Student: The middle tyrosine in a run of three stands out at this site. It belongs to the target, a sigma factor-like helix-turn-helix DNA-binding protein from Coprobacillaceae.

Target: MDIYRQIVNMGIDQLIDTSSLIQNIKKREMISYMEQCLLHLTQKQKTRIYKYYYQGKTKVSIAKEENVSEGAIRKSLSQSIYQLRKMMYVYLR

Starting minibinder: MKNELLYLAFQLEVILGPWAEEKLESFREAAASGANVSEEELIDFLEAIADDYFEEAIKSSENGERFKKIREFFREAFREFREELKKKQ

Folding the sequences together gives this model.
């Protein structure tokens, strides 16, 4: 439920030292809608997105942390991006 | 600034899809490399990726006008990153 807010809040705390930059980005209609779409992913998908895209961890590192193959992480992230794009398609029409 | 650029790269990957996946992966590796790549080089790298793939998306999409508006969003974001970089210097 709150993983989207946790992703945003945890990233926002570190980015708020340049706060006007992030606030301008978040004011953009498209990006705000994308963040809402993140709420529809599974907890596993959201955690992997956070580790890879916000924490900057490699797919290999995430795989080691979760005791899965790097290929499983790669496929999970690709599926997550595909799902987000499909949801964004409603906005982009 | 690296975290903000990673956030923007994620948004580009969602919008542009498989067209940009390999280059955005290279960008994330460069951003993770530590002190080997300057913030200016990272901005240049990400903007080059965006420019290349937005041009293709605009040509090949039925929603080319929508992609032009999205491209302008990212161009403005890159301008803001460069202004922030100038304040550090």
């Amino acid at each position: 439920m709150d993983i989207y807010r946790q992703i945003v809040n945890m990233g926002i705390d570190q980015l708020i030292d340049t706060s006007s930059l992030i606030q301008n980005i978040k004011k953009r209609e498209m990006i705000s809608y994308m963040e809402q779409c993140l709420l529809h992913l599974t907890q596993k998908q959201k955690t992997r997105i956070y580790k890879y895209y916000y924490q900057g961890k490699t797919k290999v590192s995430i795989a080691k942390e979760e005791n899965v193959s790097e290929g499983a992480i790669r496929k999970s992230l690709s599926q997550s991006i595909y799902q987000l794009r499909k949801m964004m398609y409603v906005y982009l029409r | 600034m690296k975290n903000e650029l990673l956030y923007l790269a994620f948004q580009l990957e969602v919008i542009l899809g498989p067209w940009a996946e390999e280059k955005l992966e290279s960008f994330r590796e460069a951003a993770a490399s530590g002190a080997n790549v300057s913030e200016e080089e990272l901005i240049d790298f990400l903007e080059a990726i965006a420019d290349d793939y937005f041009e293709e998306a605009i040509k090949s999409s039925e929603n080319g006008e929508r992609f032009k508006k999205i491209r302008e969003f990212f161009r403005e974001a890159f301008r803001e990153f460069r202004e922030e970089l100038k304040k550090k210097q």

How do the two meet?

Tutor: All structures and outcomes here are computed predictions, untested by experiment. The binder's first helix lies against that tyrosine, target Tyr53, and nearby hydrophobic residues, while its third helix reaches target Met30 and Leu21. Each mutant is compared with the parent, the best design so far.

Student: What do V14Y and I15L do in the first helix?

Tutor: Predicted affinity decreases. In the parent, binder Val14 rests against target Met34 and Leu84, and binder Ile15 against target Met30 and Met34. The mutant cannot be placed reliably. Tyrosine may be too bulky here, though either replacement could be responsible.

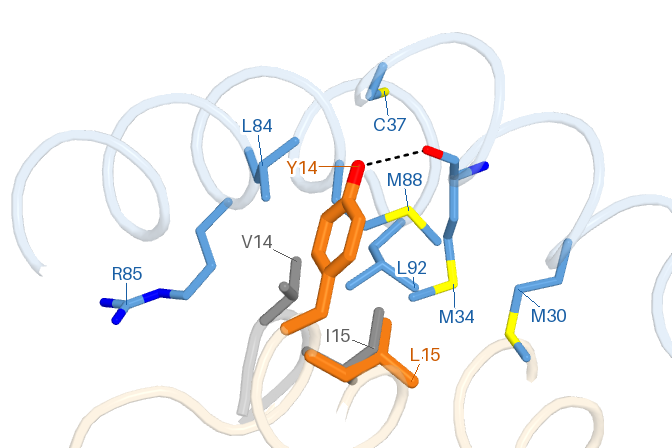
V14Y and I15L near target Met30, Met34 and Leu84, with old side chains gray, new ones orange and target residues blue. Only one of the repeated predictions is pictured each time, with dashes for its possible hydrogen bonds; only those that persist from model to model count as bonds in the text.

Student: And E80W with F81L, in the third helix?

Tutor: Predicted affinity increases greatly, making this the parent. Position 80 trades a salt bridge with target Arg28 for packing against target Leu21. Binder Leu81 keeps phenylalanine's contact with that leucine but loses target Ile25. Covering the leucine may help, but the two contributions cannot be separated.

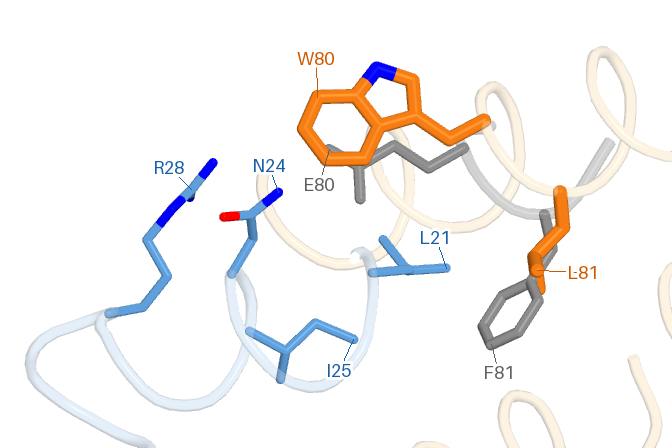
E80W and F81L beside target Leu21, Ile25 and Arg28.

Student: How about E4Q, L6F and R28H, all in the first helix?

Tutor: That is a poorer predicted binder. Binder Gln4 leaves target Leu21 for Leu15 and a hydrogen bond to the Gln14 backbone, while binder Phe6 reaches target Gly56. Binder His28 hydrogen-bonds to the target's Tyr52 backbone but loses arginine's contact with Tyr53, which may outweigh the gains.

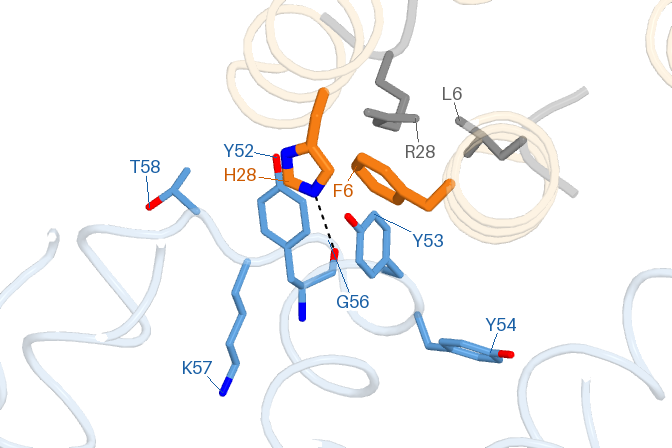
R28H and L6F near target Tyr52, Tyr53 and Gly56.

Student: What about Y7M, V14E and P18Q along that helix?

Tutor: They are predicted to be very damaging, leaving no dependable binding arrangement. In the parent, binder Tyr7 contacts target Ile16, Ile25, Tyr54 and Glu35, and binder Pro18 meets target Arg85. Glu14 would push a charge against target Met34 and Leu84, one plausible cause.

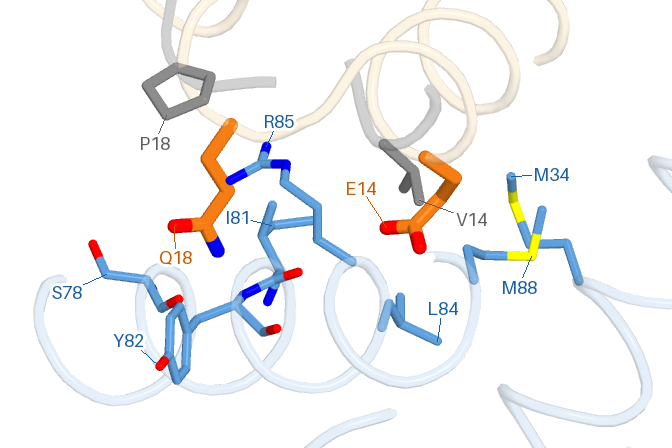
V14E and P18Q overlaid on the parent's pose, near target Met34, Leu84 and Arg85.

Student: Suppose we take Y7V and G17D, plus E62D in a loop?

Tutor: The set is computed to be strongly unfavorable. Binder Val7 retains target Tyr54 but loses both isoleucines and the hydrogen bond to Glu35. Binder Val14 also loses its backbone hydrogen bond with target Arg85. Positions 17 and 62 hardly engage the target either way, so I suspect the missing ring.

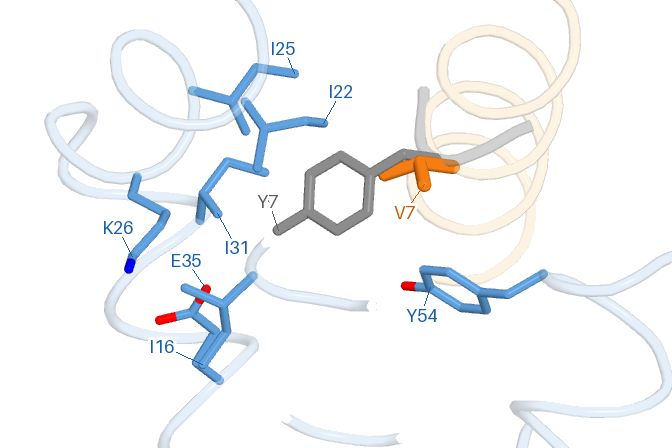
Y7V among target Ile16, Ile25, Glu35 and Tyr54.

Student: How do R28K and E62L fare?

Tutor: Predicted affinity falls. Binder Lys28 keeps the positive charge and the contact with target Tyr52, but lets go of Tyr53. Position 62 still makes no lasting contact. Arginine's flat end may suit aromatic neighbors better than lysine's tip.

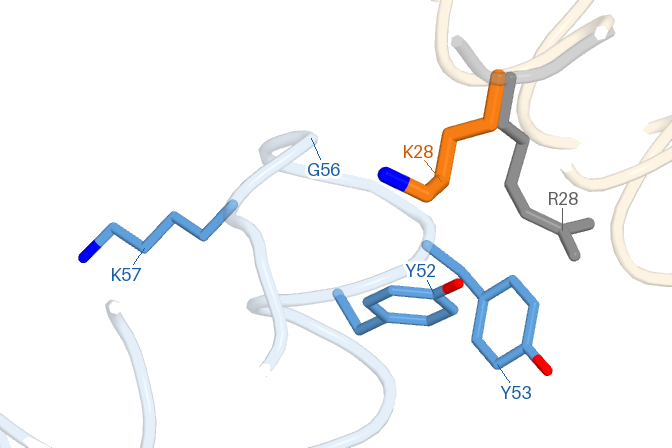
R28K beside target Tyr52 and Tyr53.

Student: And E21W and R28F in the first helix, with R66L in the third?

Tutor: This is a much better predicted binder and becomes the parent. Binder Phe28 sits against target Tyr53. Binder Leu66 packs against target Leu92, replacing arginine's packing and hydrogen bond at Tyr91. Binder Trp21 gives up a salt bridge with target Arg85 and finds no steady partner, while binder Ile15 gains a backbone hydrogen bond with target Tyr89. The nonpolar pairings plausibly help, though none is tested alone.

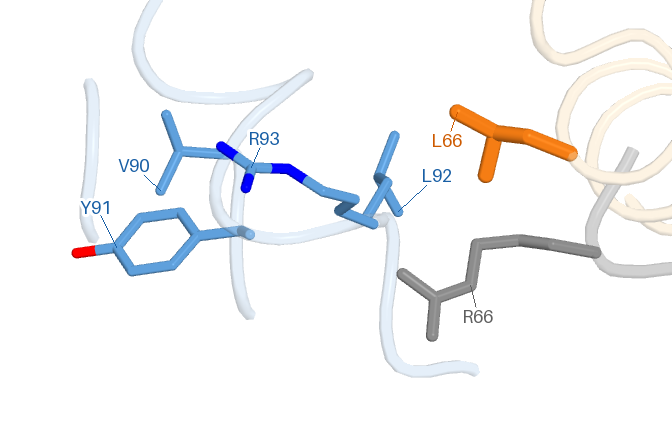
R66L near target Tyr91 and Leu92.

Student: What happens with N3A, E4V and F28H in the first helix?

Tutor: Predicted affinity drops sharply, and the binder's placement becomes uncertain. Binder Asn3 and Glu4 have little target contact in the parent, whereas Phe28 leans on target Tyr53. Polar histidine may be a poor substitute, though the other replacements could disturb the helix's start.

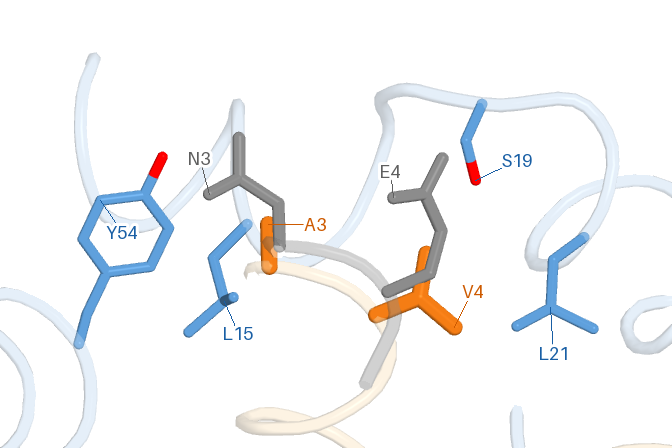
E4V and N3A overlaid on the parent's pose, near target Leu15, Leu21 and Tyr54.

Student: What of L6I with F10D, a turn apart?

Tutor: The pair is predicted to be severely damaging, and no credible complex emerges. In the parent, binder Leu6 touches target Tyr54, while Phe10 fills a pocket of target Leu38, Ile49, Tyr53, Ile81 and Leu84. Aspartate would leave that space underfilled and bury a charge, the likelier problem.

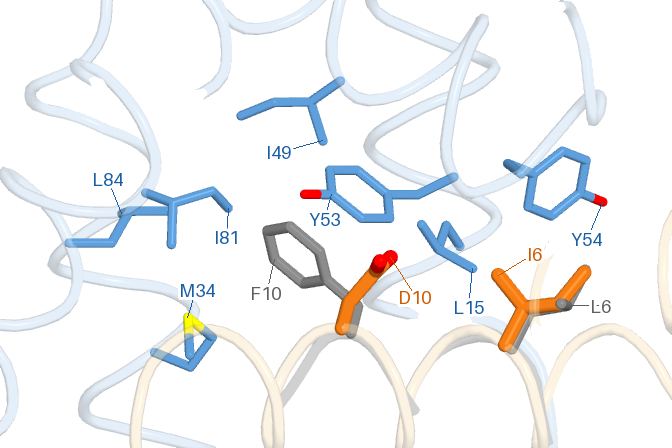
F10D and L6I overlaid on the parent's pose, near target Ile49, Tyr53, Tyr54 and Leu84.

Student: And Q11Y in the first helix, with W80E in the third?

Tutor: These are predicted to be advantageous and are carried forward. Binder Gln11 touches only target Met34; tyrosine adds Met30, Met88 and a hydrogen bond to the Met30 backbone. Flexible methionines generally accommodate rings well. Binder Glu80 exchanges target Leu21 for a salt bridge with Lys27. Either replacement could supply the gain.

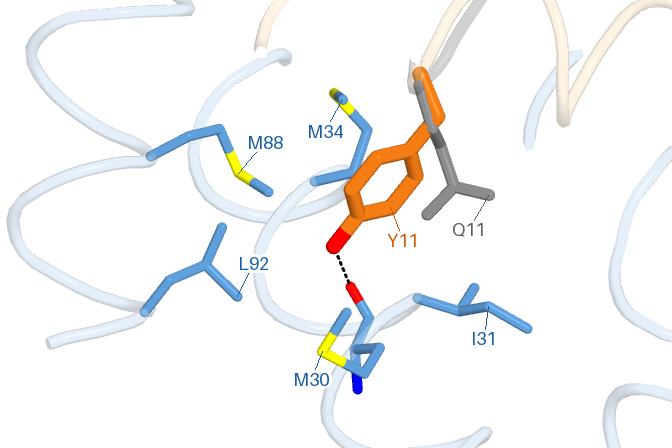
Q11Y among target Met30, Met34 and Met88.

Student: How do Y7F, Y11A and E13R compare, in the first helix?

Tutor: They are predicted to be tolerated, with little change, so the parent stays. Binder Ala11 surrenders nearly all of tyrosine's contacts, but Phe7 extends from target Ile31 to Met30 and Met34, perhaps compensating. Binder Arg13 still lies against target Tyr53 and Ile81, though near the like charge of Arg85.

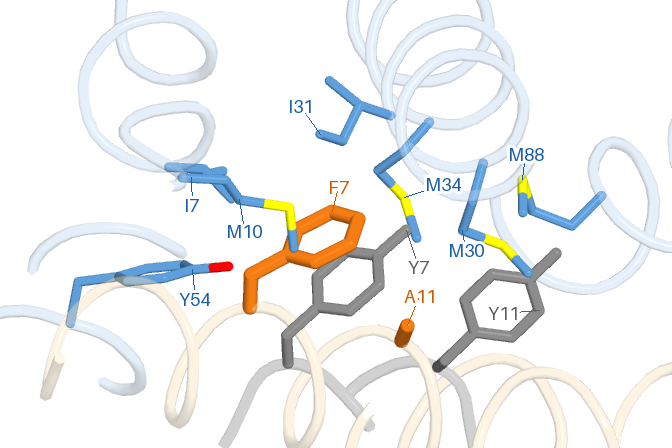
Y7F and Y11A near target Met30, Ile31 and Met34.

Student: What about E4I, F10N and E80K?

Tutor: That is a far poorer predicted binder, with no reliable placement. Binder Glu4 has no steady contact to lose. Asparagine at 10, although uncharged, is small and polar for the hydrophobic pocket, and lysine at 80 cannot keep the salt bridge with target Lys27. Both could hurt.

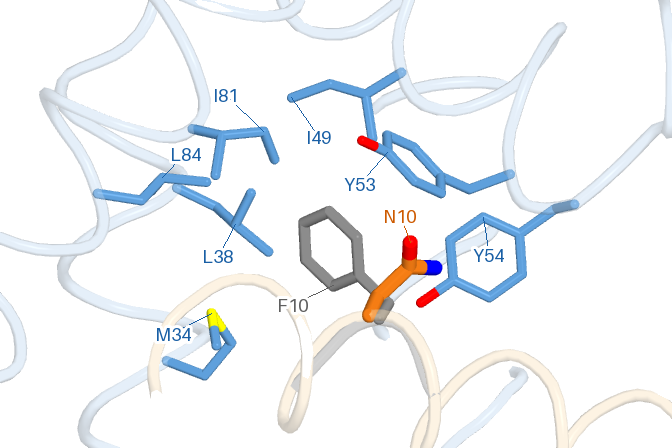
F10N overlaid on the parent's pose, among target Leu38, Ile49, Tyr53 and Leu84.

Student: And E4I and E25M in the first helix, with F73D in the third?

Tutor: The combination is computed to be highly unfavorable, and its position on the target is unresolved. Binder Glu25 only grazes target Tyr52 in the parent, but Phe73 covers target Lys27 and Met30. Losing that nonpolar cover may be the main cost.

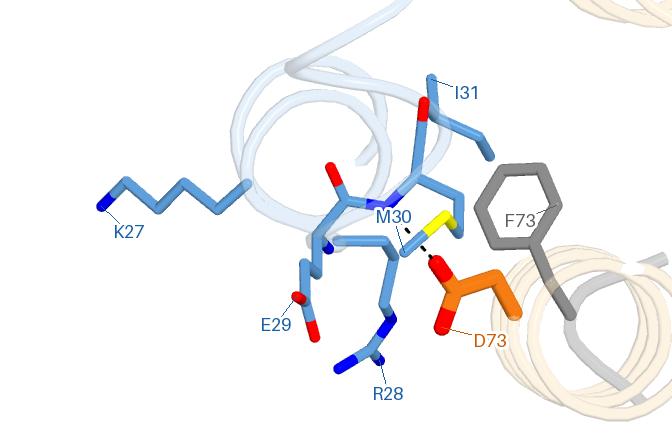
F73D beside target Lys27 and Met30.

Student: What does E25R do alongside F67A in the third helix?

Tutor: Predicted affinity decreases greatly. Binder Arg25 makes no lasting contact, and Ala67 loses phenylalanine's packing against target Tyr89. The binder shifts, pulling its Phe10 from target Leu38 and its Tyr11 from target Met30. Phe67 may help brace the arrangement.

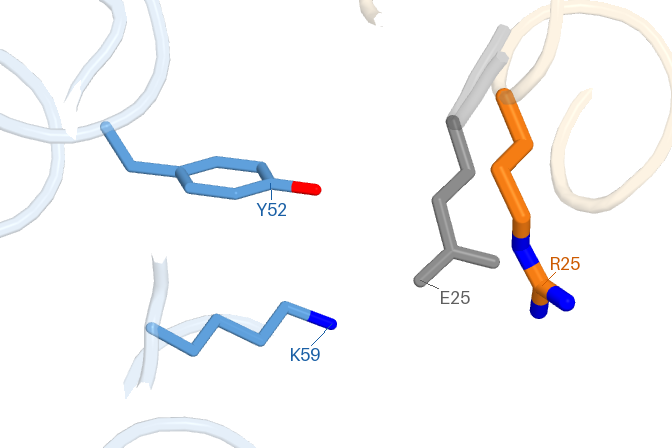
E25R near target Tyr52 and Lys59.

Student: And E13R with E80K?

Tutor: Those charge reversals are computed to be unfavorable. Binder Arg13 keeps target Tyr53 and Ile81 but lacks glutamate's backbone hydrogen bond with Arg85. Binder Lys80 loses the salt bridge with target Lys27. Since E13R appears in a tolerated mutant, position 80 is the stronger suspect.

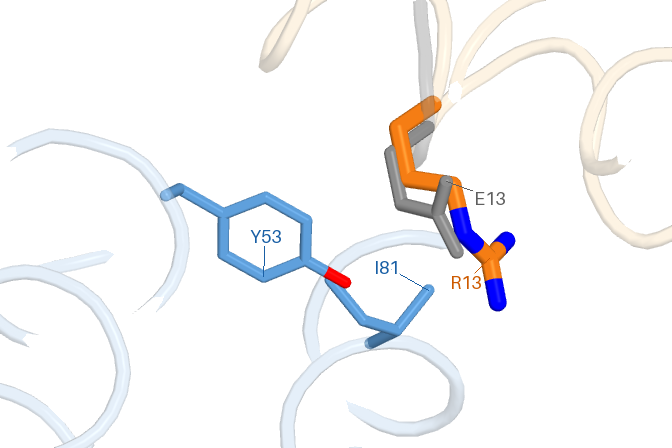
E13R beside target Tyr53 and Ile81.

Student: How about F10M and I15N in the first helix, with I70S in the third?

Tutor: Predicted affinity falls steeply, and the binder moves. Its Met10 retains target Met34 and Tyr53 but loses Leu38, Ile49, Ile81 and Leu84. Binder Asn15 leaves target Tyr89, and Ser70 trades target Met30 and Leu92 for a hydrogen bond to Ser19. Several hydrophobic supports change together, so none can be blamed alone.

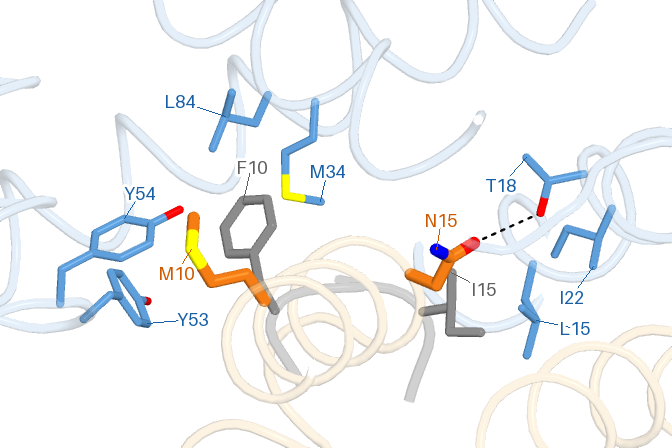
F10M and I15N with the parent overlaid on the new pose, near target Leu15, Met34, Tyr53 and Tyr54.

Student: Which design comes out best?

Tutor: The one carrying Q11Y, E21W, R28F, R66L and F81L, with position 80 back at glutamate. It is a far better predicted binder than the start, with a confidently modelled interface.

Its sequence: MKNELLYLAFYLEVILGPWAWEKLESFFEAAASGANVSEEELIDFLEAIADDYFEEAIKSSENGELFKKIREFFREAFRELREELKKKQ

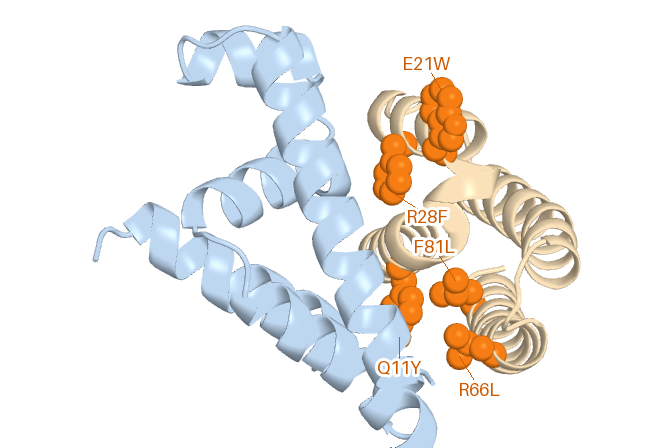
The final complex, with the target pale blue, the binder pale orange and side chains that differ from the start as orange spheres.

Student: So what does this target want?

Tutor: The predictions favor a broad hydrophobic face, although combined replacements make each position's role an inference. At its center, binder Phe10 fills the pocket beside target Tyr53, and compact Val14 meets target Met34 and Leu84 while its backbone bonds with Arg85. Position 7 suits an aromatic ring, and Tyr11 fits the target's methionines, though it appears dispensable alongside Phe7.

Around these, the predictions favor binder Phe28 against target Tyr53, Ile15 and Phe67 against target Tyr89, and Leu66, Ile70 and Phe73 over target Leu92 and Met30. At the edge, binder Glu80 complements target Lys27. They disfavor small polar or charged groups on the hydrophobic face, tyrosine or glutamate at 14, histidine or lysine at 28, and lysine at 80.